Designing a minibinder for a Streptomyces acyl carrier protein

Our target was an acyl carrier protein from Streptomyces, one of a family that ferries growing acyl chains between enzymes.

Its sequence, possibly one domain of the full protein, was: MSTQQTKSTAEGTEAAHLDQVLAIVRAALGKPGLTPDDEVMDYGGTSLSVVLILSKLKNELGLGVDLRALDGSVTARSLVRASR

The starting binder had 94 residues: SEEREVIRRLARLLEKIIEIVDSEDIDRSRLLELVERFRELARENPGISEDIIERAEEAIRALRSPDFSRERAKKLAFFLRIFFLYFVANNFND

Structure prediction before any mutation:
């Protein structure tokens, strides 16, 4: 296959959304220094915080997150990777 | 409604589960008992998402495992609560 790959498209989508998602997570936790790989539960996030973040991702960015795809990790990066 | 009462009972069990996993010394027996009660109540009510039941079953397996750890128990309870609250938000607030 010498044509465009889905992986290439997925990486571009991840990069395009990561800054936006990270900003939402940072604001929700009050942690402006949070990195894309910091676990929400380790930086003051509760399960309710996560549900509110999911709502904001849907309402503000149009991103629906598949909770099963989080694979035990809630970070800005895992949210982007689990989104469509 | 009867469905709302089930949701309230599940929420109360989950609050107790979270209190235990946040405690300094996790009472493993009590935690297992509460998660089992949560799973059974959820299974008795067809409107409850299968994903919630699966998260509870995963937590039960971890609590029964010789590999049990405080960190894993906290993570499993955290995810059980995410799945539950997300289900409630999508089915009882809309």
């Amino acid at each position: 296959m010498s044509t465009q790959q889905t992986k290439s498209t997925a990486e571009g989508t991840e990069a395009a959304h990561l800054d936006q998602v990270l900003a939402i997570v940072r604001a929700a936790l009050g942690k402006p220094g949070l990195t894309p790989d910091d676990e929400v539960m380790d930086y003051g996030g509760t399960s309710l915080s996560v549900v509110l973040i999911l709502s904001k991702l849907k309402n503000e960015l149009g991103l629906g997150v598949d909770l099963r795809a989080l694979d035990g990790s809630v970070t800005a990066r895992s949210l982007v990777r689990a989104s469509r | 409604s009867e469905e709302r009462e089930v949701i309230r009972r599940l929420a109360r069990l989950l609050e107790k589960i979270i209190e235990i996993v946040d405690s300094e010394d996790i009472d493993r027996s009590r935690l297992l008992e509460l998660v089992e009660r949560f799973r059974e109540l959820a299974r008795e009510n067809p409107g409850i998402s299968e994903d919630i039941i699966e998260r509870a079953e995963e937590a039960i397996r971890a609590l029964r495992s010789p590999d049990f750890s405080r960190e894993r128990a906290k993570k499993l309870a955290f995810f059980l609560r995410i799945f539950f609250l997300y289900f409630v938000a999508n089915n009882f607030n809309d």

The site on the target combined helical residues, including M41, S47, L48, V50, V51, L54, L67, R68 and L70, with loops at G45 to T46 and G72 to V74. The binder met this largely hydrophobic surface mainly through its fourth helix. Nothing here was measured; structures and binding effects alike were computed. Each design was made from, and compared with, the best so far, which I will call the incumbent.

We began with binder mutations D51S and K75L, under which the predicted interaction was strongly disfavoured. D51, in the third helix, had rested against target R68, and K75, in the fourth, against target M41. Their replacements only grazed those partners, and either loss could have mattered.

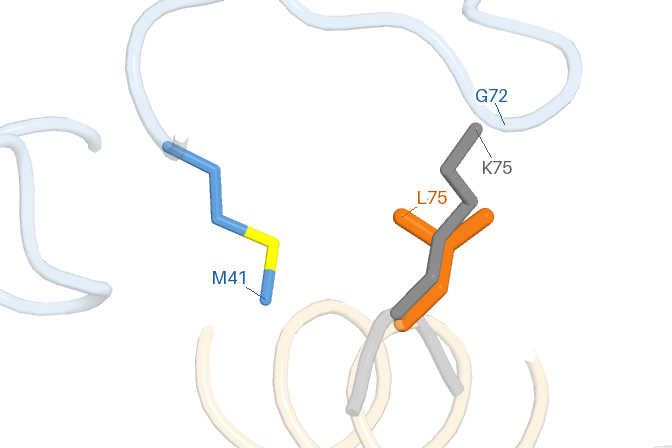
K75L near target M41 and G72, with the old side chain gray, the new one orange and target residues blue. Here and below, any dashes link polar atoms that lie close in one sampled model; the text goes by what most predictions agree on, which may be fewer bonds.

R81Q, I82L, L85V and A89K, all in the fourth helix, made no real difference to predicted complex formation. Q81 and L82 gained hydrogen bonds to target S47, while V85 and K89 settled against target V51. The new contacts brought no net benefit, so the starting design stayed.

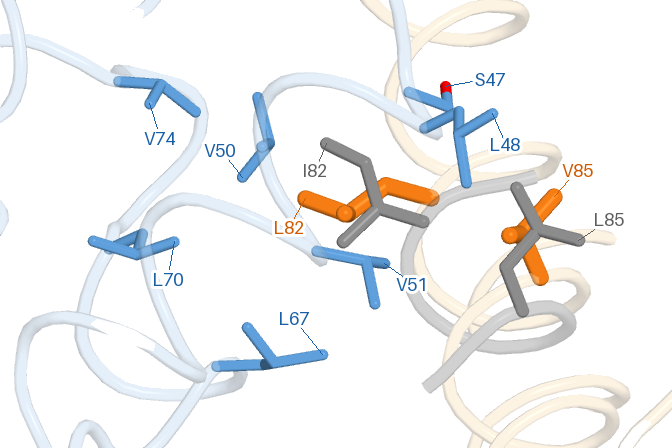
I82L and L85V near target S47, L48, V50, V51 and L67.

D25R, E50S, D51S and I82L gave stronger predicted binding than the incumbent and were all carried forward. R25 lay in a loop without steady target contact, both serines merely brushed target R68, and L82 kept target V50 but lost packing against S47 and L67. These contacts did not explain the gain.

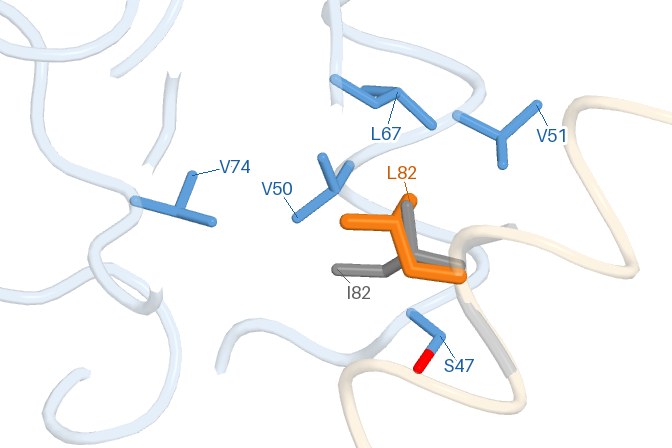
I82L near target S47, V50 and L67.

Relative to this incumbent, K74R, K75E, L82R and F83Q seemed, in the model, to disfavour complex formation severely. The binder could not be placed reliably. L82 had touched target V50, and F83 target L67 and R68, so polar replacements plausibly suited that patch poorly. K75E also removed a lysine that had hydrogen-bonded to the backbone of target G72.

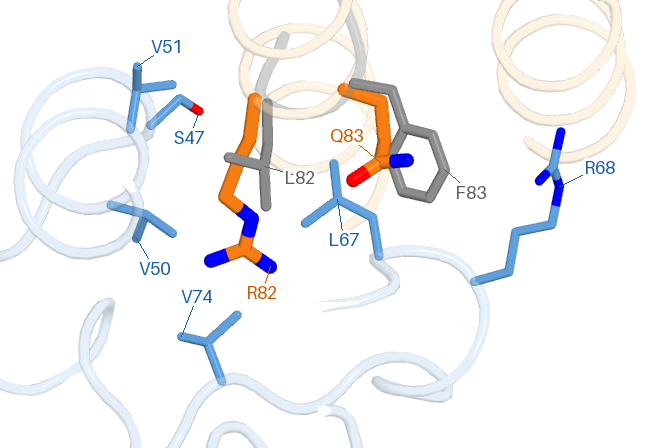
L82R and F83Q laid onto the earlier pose, near target V50, L67 and R68.

With F78V, F83D, Y86F and A89H, the binder was predicted to rank far below the incumbent, and its position was uncertain. F78 had contacted target M41, T46, S47 and V50. Shrinking that side chain, or bringing a charge beside target L67, may have undone the fit.

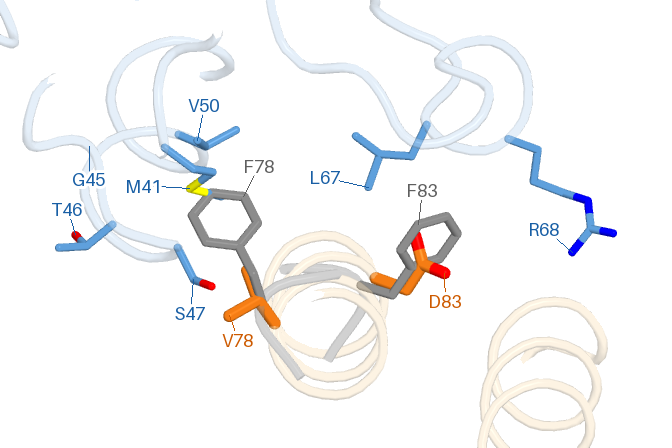
F78V and F83D near target M41, S47, V50, L67 and R68.

For the binder carrying R81M and Y86R, computed association was heavily disfavoured, with no dependable arrangement of the pair. R81 had leaned on target S47, and Y86 on target L54 and L67. Those leucines would probably make poor neighbours for arginine, though neither mutation was tested alone.

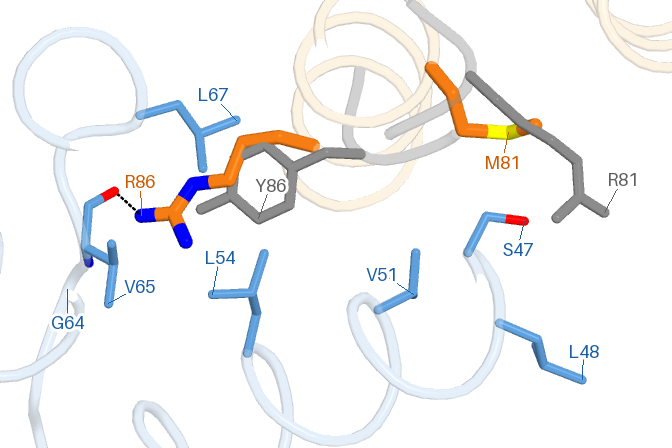
Y86R and R81M near target S47, L48, L54 and L67.

Under K74R, F78M, F79W and L85K, the expected interaction was much weaker, and no clear binding mode emerged. Both phenylalanines had been well engaged, F79 along the target's G72 to V74 loop. L85K also put a charge where leucine had met target S47 and L48, leaving several possible culprits.

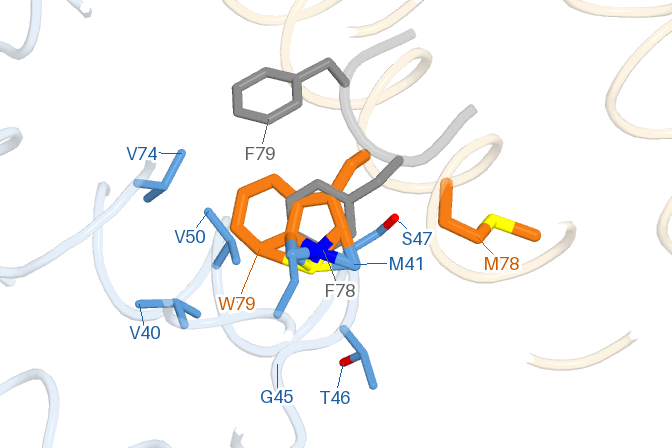
F79W and F78M near target M41, S47, V50 and V74.

L14V and S49P brought a predicted gain in complex formation, and both joined the incumbent. Position 14 sat in the first helix and position 49 in a loop, neither in steady contact with the target before or after. Proline restricts the backbone and might have steadied the binder, but the contacts offered no explanation.

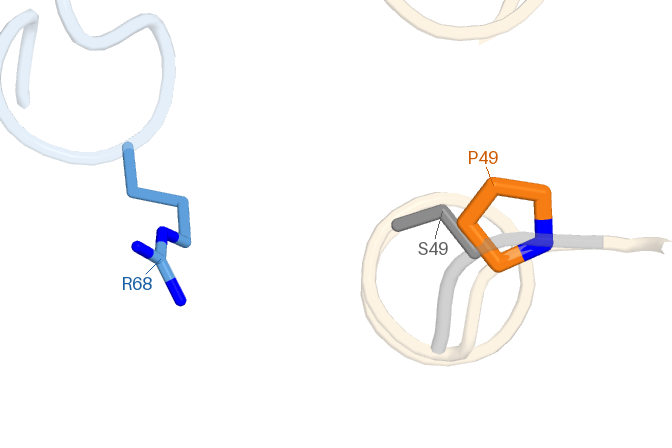
S49P shown with target R68.

R55Q and Y86N, set against the incumbent, were predicted to be about equivalent and were not kept. Position 55, in the third helix, stayed off the interface. N86 retained target L67 but lost L54, while binder L82 gained contact with target L67, perhaps compensating.

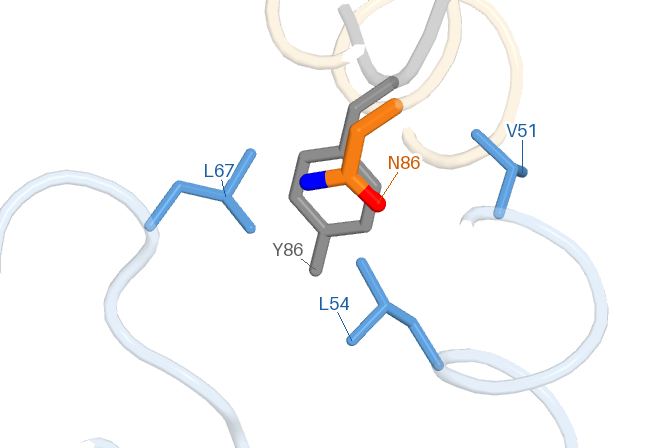
Y86N near target V51, L54 and L67.

K75Q, F79Y, R81G and L85I appeared to disfavour the modelled complex greatly. Y79 hydrogen-bonded to the backbone of target G72 but lost S73 and V74. G81 scarcely reached target S47, and I85 traded target L48 for V51. New contacts from L82 did not rescue the design, and glycine may also have loosened the helix.

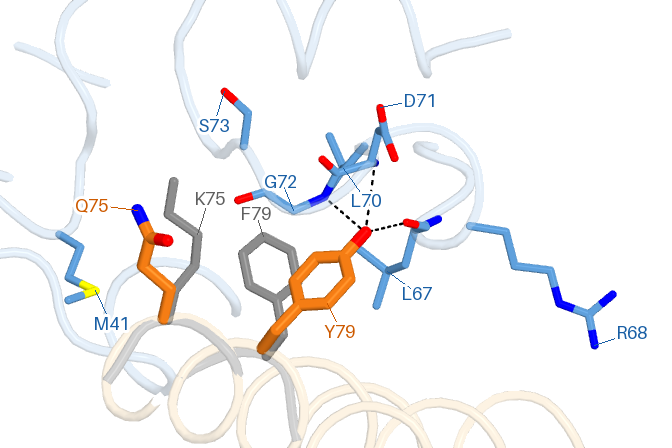
F79Y and K75Q near target M41, L70, G72 and S73.

With K75A, F79Y, L82H and L85R, predicted binding fell far below the incumbent's, and the complex could not be modelled with confidence. The two leucines had covered target V50 and L48, so histidine and arginine probably brought too much polarity to those hydrocarbon surfaces.

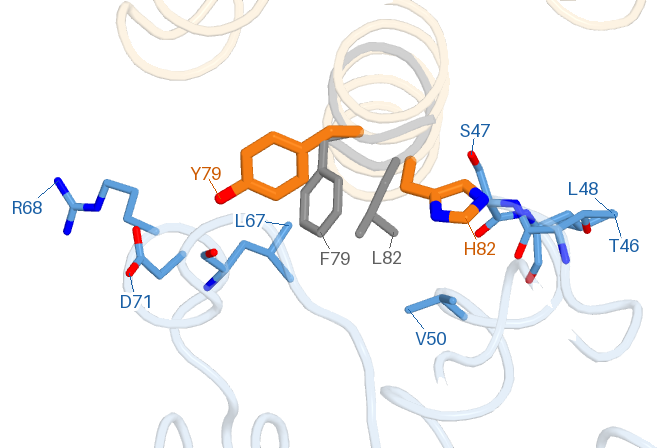
F79Y and L82H laid onto the earlier pose, near target S47, V50 and L67.

For R81A, L82I, F83M and Y86F, predicted association was strongly disfavoured. I82 regained target S47 and L67, and F86 kept the tyrosine's partners. However, A81 nearly let go of target S47, M83 lost target R68, F78 lost its backbone hydrogen bond, and L85 came away from target S47 and L48. The damage seemed to spread beyond the mutated positions.

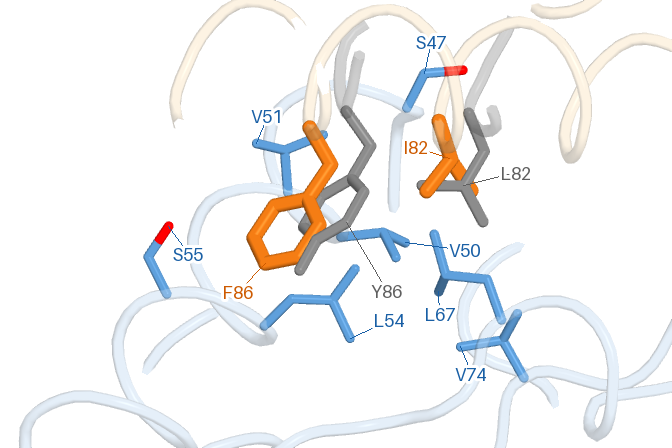
L82I and Y86F near target S47, V50, L54 and L67.

Under K75G, R81K, L82R and F83I, the computed interaction was far poorer, without a trustworthy placement. Arginine again replaced the leucine facing target V50, a likely mismatch, although losing the side chains that had met target M41, L67 and R68 could also have contributed.

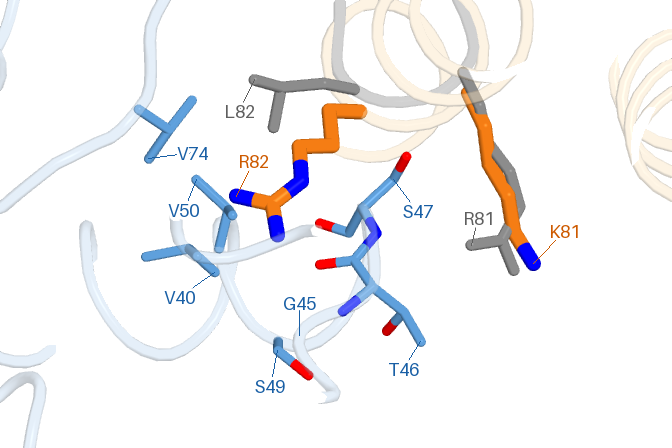
L82R and R81K laid onto the earlier pose, near target T46, S47 and V50.

F79L and R81H produced a predicted loss in complex formation, though a less drastic one. H81 still lay against target S47, but L79 kept only target G72, giving up L70, S73 and V74. New contacts, including a salt bridge from binder K75 to target E39, apparently could not make up for the ring's coverage.

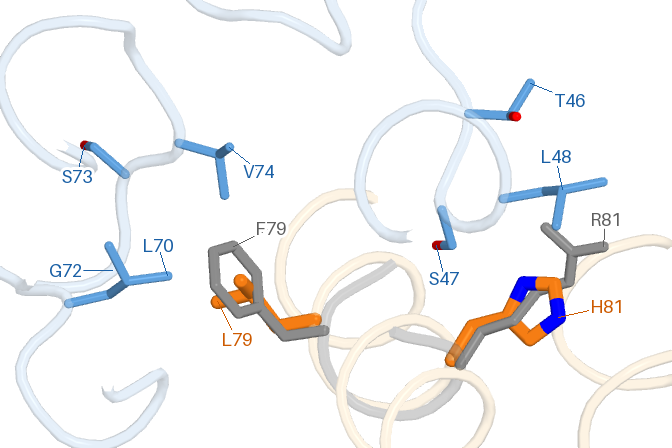
F79L and R81H near target S47, L70, G72, S73 and V74.

Y86N and F92L were roughly equivalent to the incumbent in predicted binding and were set aside. Loop position 92 made no lasting target contact either way. Once more N86 lost target L54 while binder L82 picked up target L67, suggesting that the ring at 86 was dispensable.

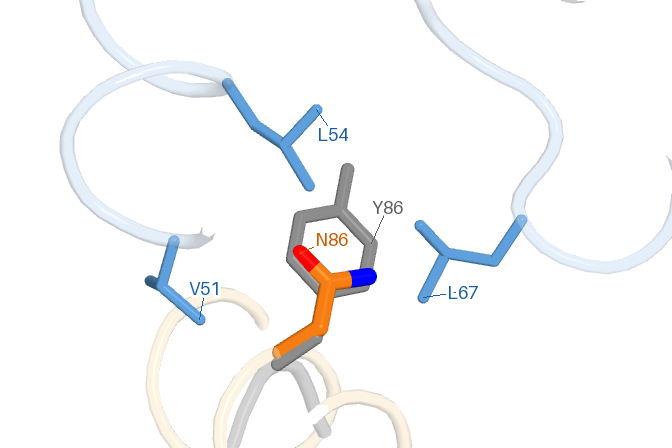
Y86N beside target V51, L54 and L67.

F79W and F83Y seemed to leave modelled complex formation unaffected, so the incumbent stayed. W79 preserved the contacts with target L70 and the adjoining loop, consistent with that surface accepting a broad aromatic face. Y83 held target L67 but lost R68. Elsewhere, L82 gained target L67 and F78 lost target V50.

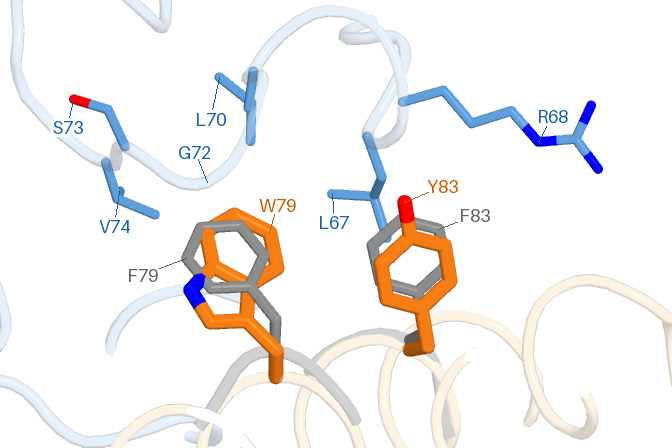
F79W and F83Y near target L67, R68, L70 and G72 to V74.

With F78V, R81K, L82V and A89G, the binder was expected to rank far below the incumbent, and it found no convincing position. F78 and L82 had both contacted target V50. Valines have less reach and, like glycine, favour helices less, so both packing and shape may have suffered.

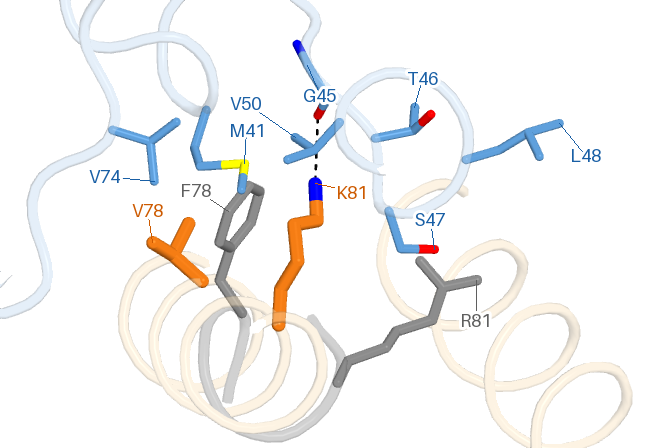
F78V and R81K near target M41, T46, S47 and V50.

For the binder carrying F78Y and F83L, predicted association was sharply disfavoured, leaving the bound geometry unresolved. The added hydroxyl may not have fitted among target M41, T46, S47 and V50, or leucine may have covered target L67 and R68 inadequately.

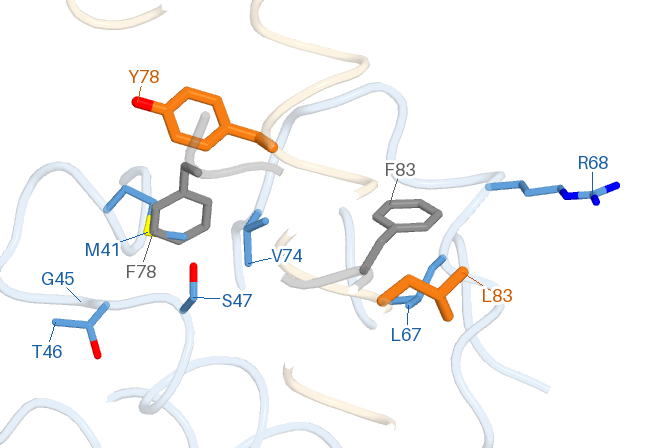
F78Y and F83L near target M41, T46, S47, L67 and R68.

Under F78T and L82V, the predicted interaction was greatly weakened, and no reliable complex formed in the model. Both mutations shortened side chains that had reached target V50, plausibly leaving a hollow in the middle of the interface.

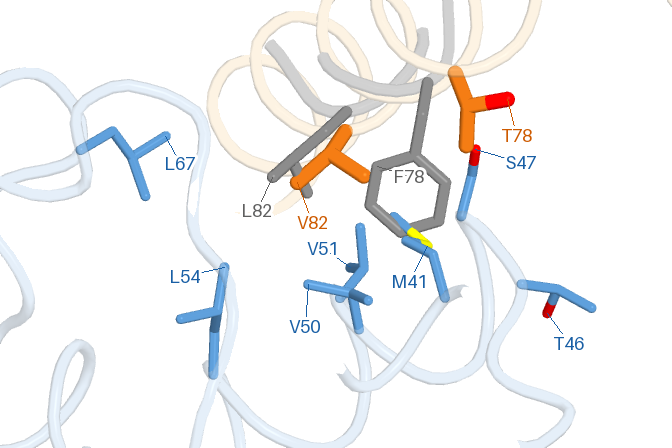
F78T and L82V near target M41, S47, V50 and L67.

The best design overall thus carried L14V, D25R, S49P, E50S, D51S and I82L. It was predicted to bind better than the start, with a confidently modelled interface.

Its sequence was: SEEREVIRRLARLVEKIIEIVDSERIDRSRLLELVERFRELARENPGIPSSIIERAEEAIRALRSPDFSRERAKKLAFFLRLFFLYFVANNFND

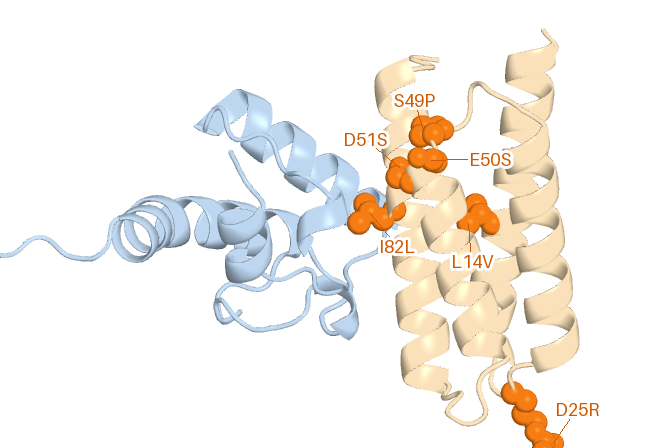
The final complex, with the target pale blue, the binder pale orange and side chains changed from the start as orange spheres.

So what did this target want? The predictions favoured a largely hydrophobic face on the binder's fourth helix. F78 lay against target M41, T46, S47 and V50, with a backbone hydrogen bond to S47, and every design replacing it fared far worse, though always alongside other mutations. Aromatic rings were favoured at 79, over target L70 and its neighbouring loop, and at 83, against target L67; tryptophan and tyrosine, respectively, were tolerated together. Leucine or isoleucine suited position 82, opposite target V50.

Around this centre, the favoured binder kept K75 on target M41, R81 on target S47, and an aliphatic residue at 85 on target L48, while position 86 accepted tyrosine or asparagine. The predictions argued against charges at 82, 83, 85 or 86, smaller side chains at 78 or 79, and glycine in this helix, although all those warnings came from combined mutations. The predicted gains kept the aromatic face intact and changed mostly residues outside it.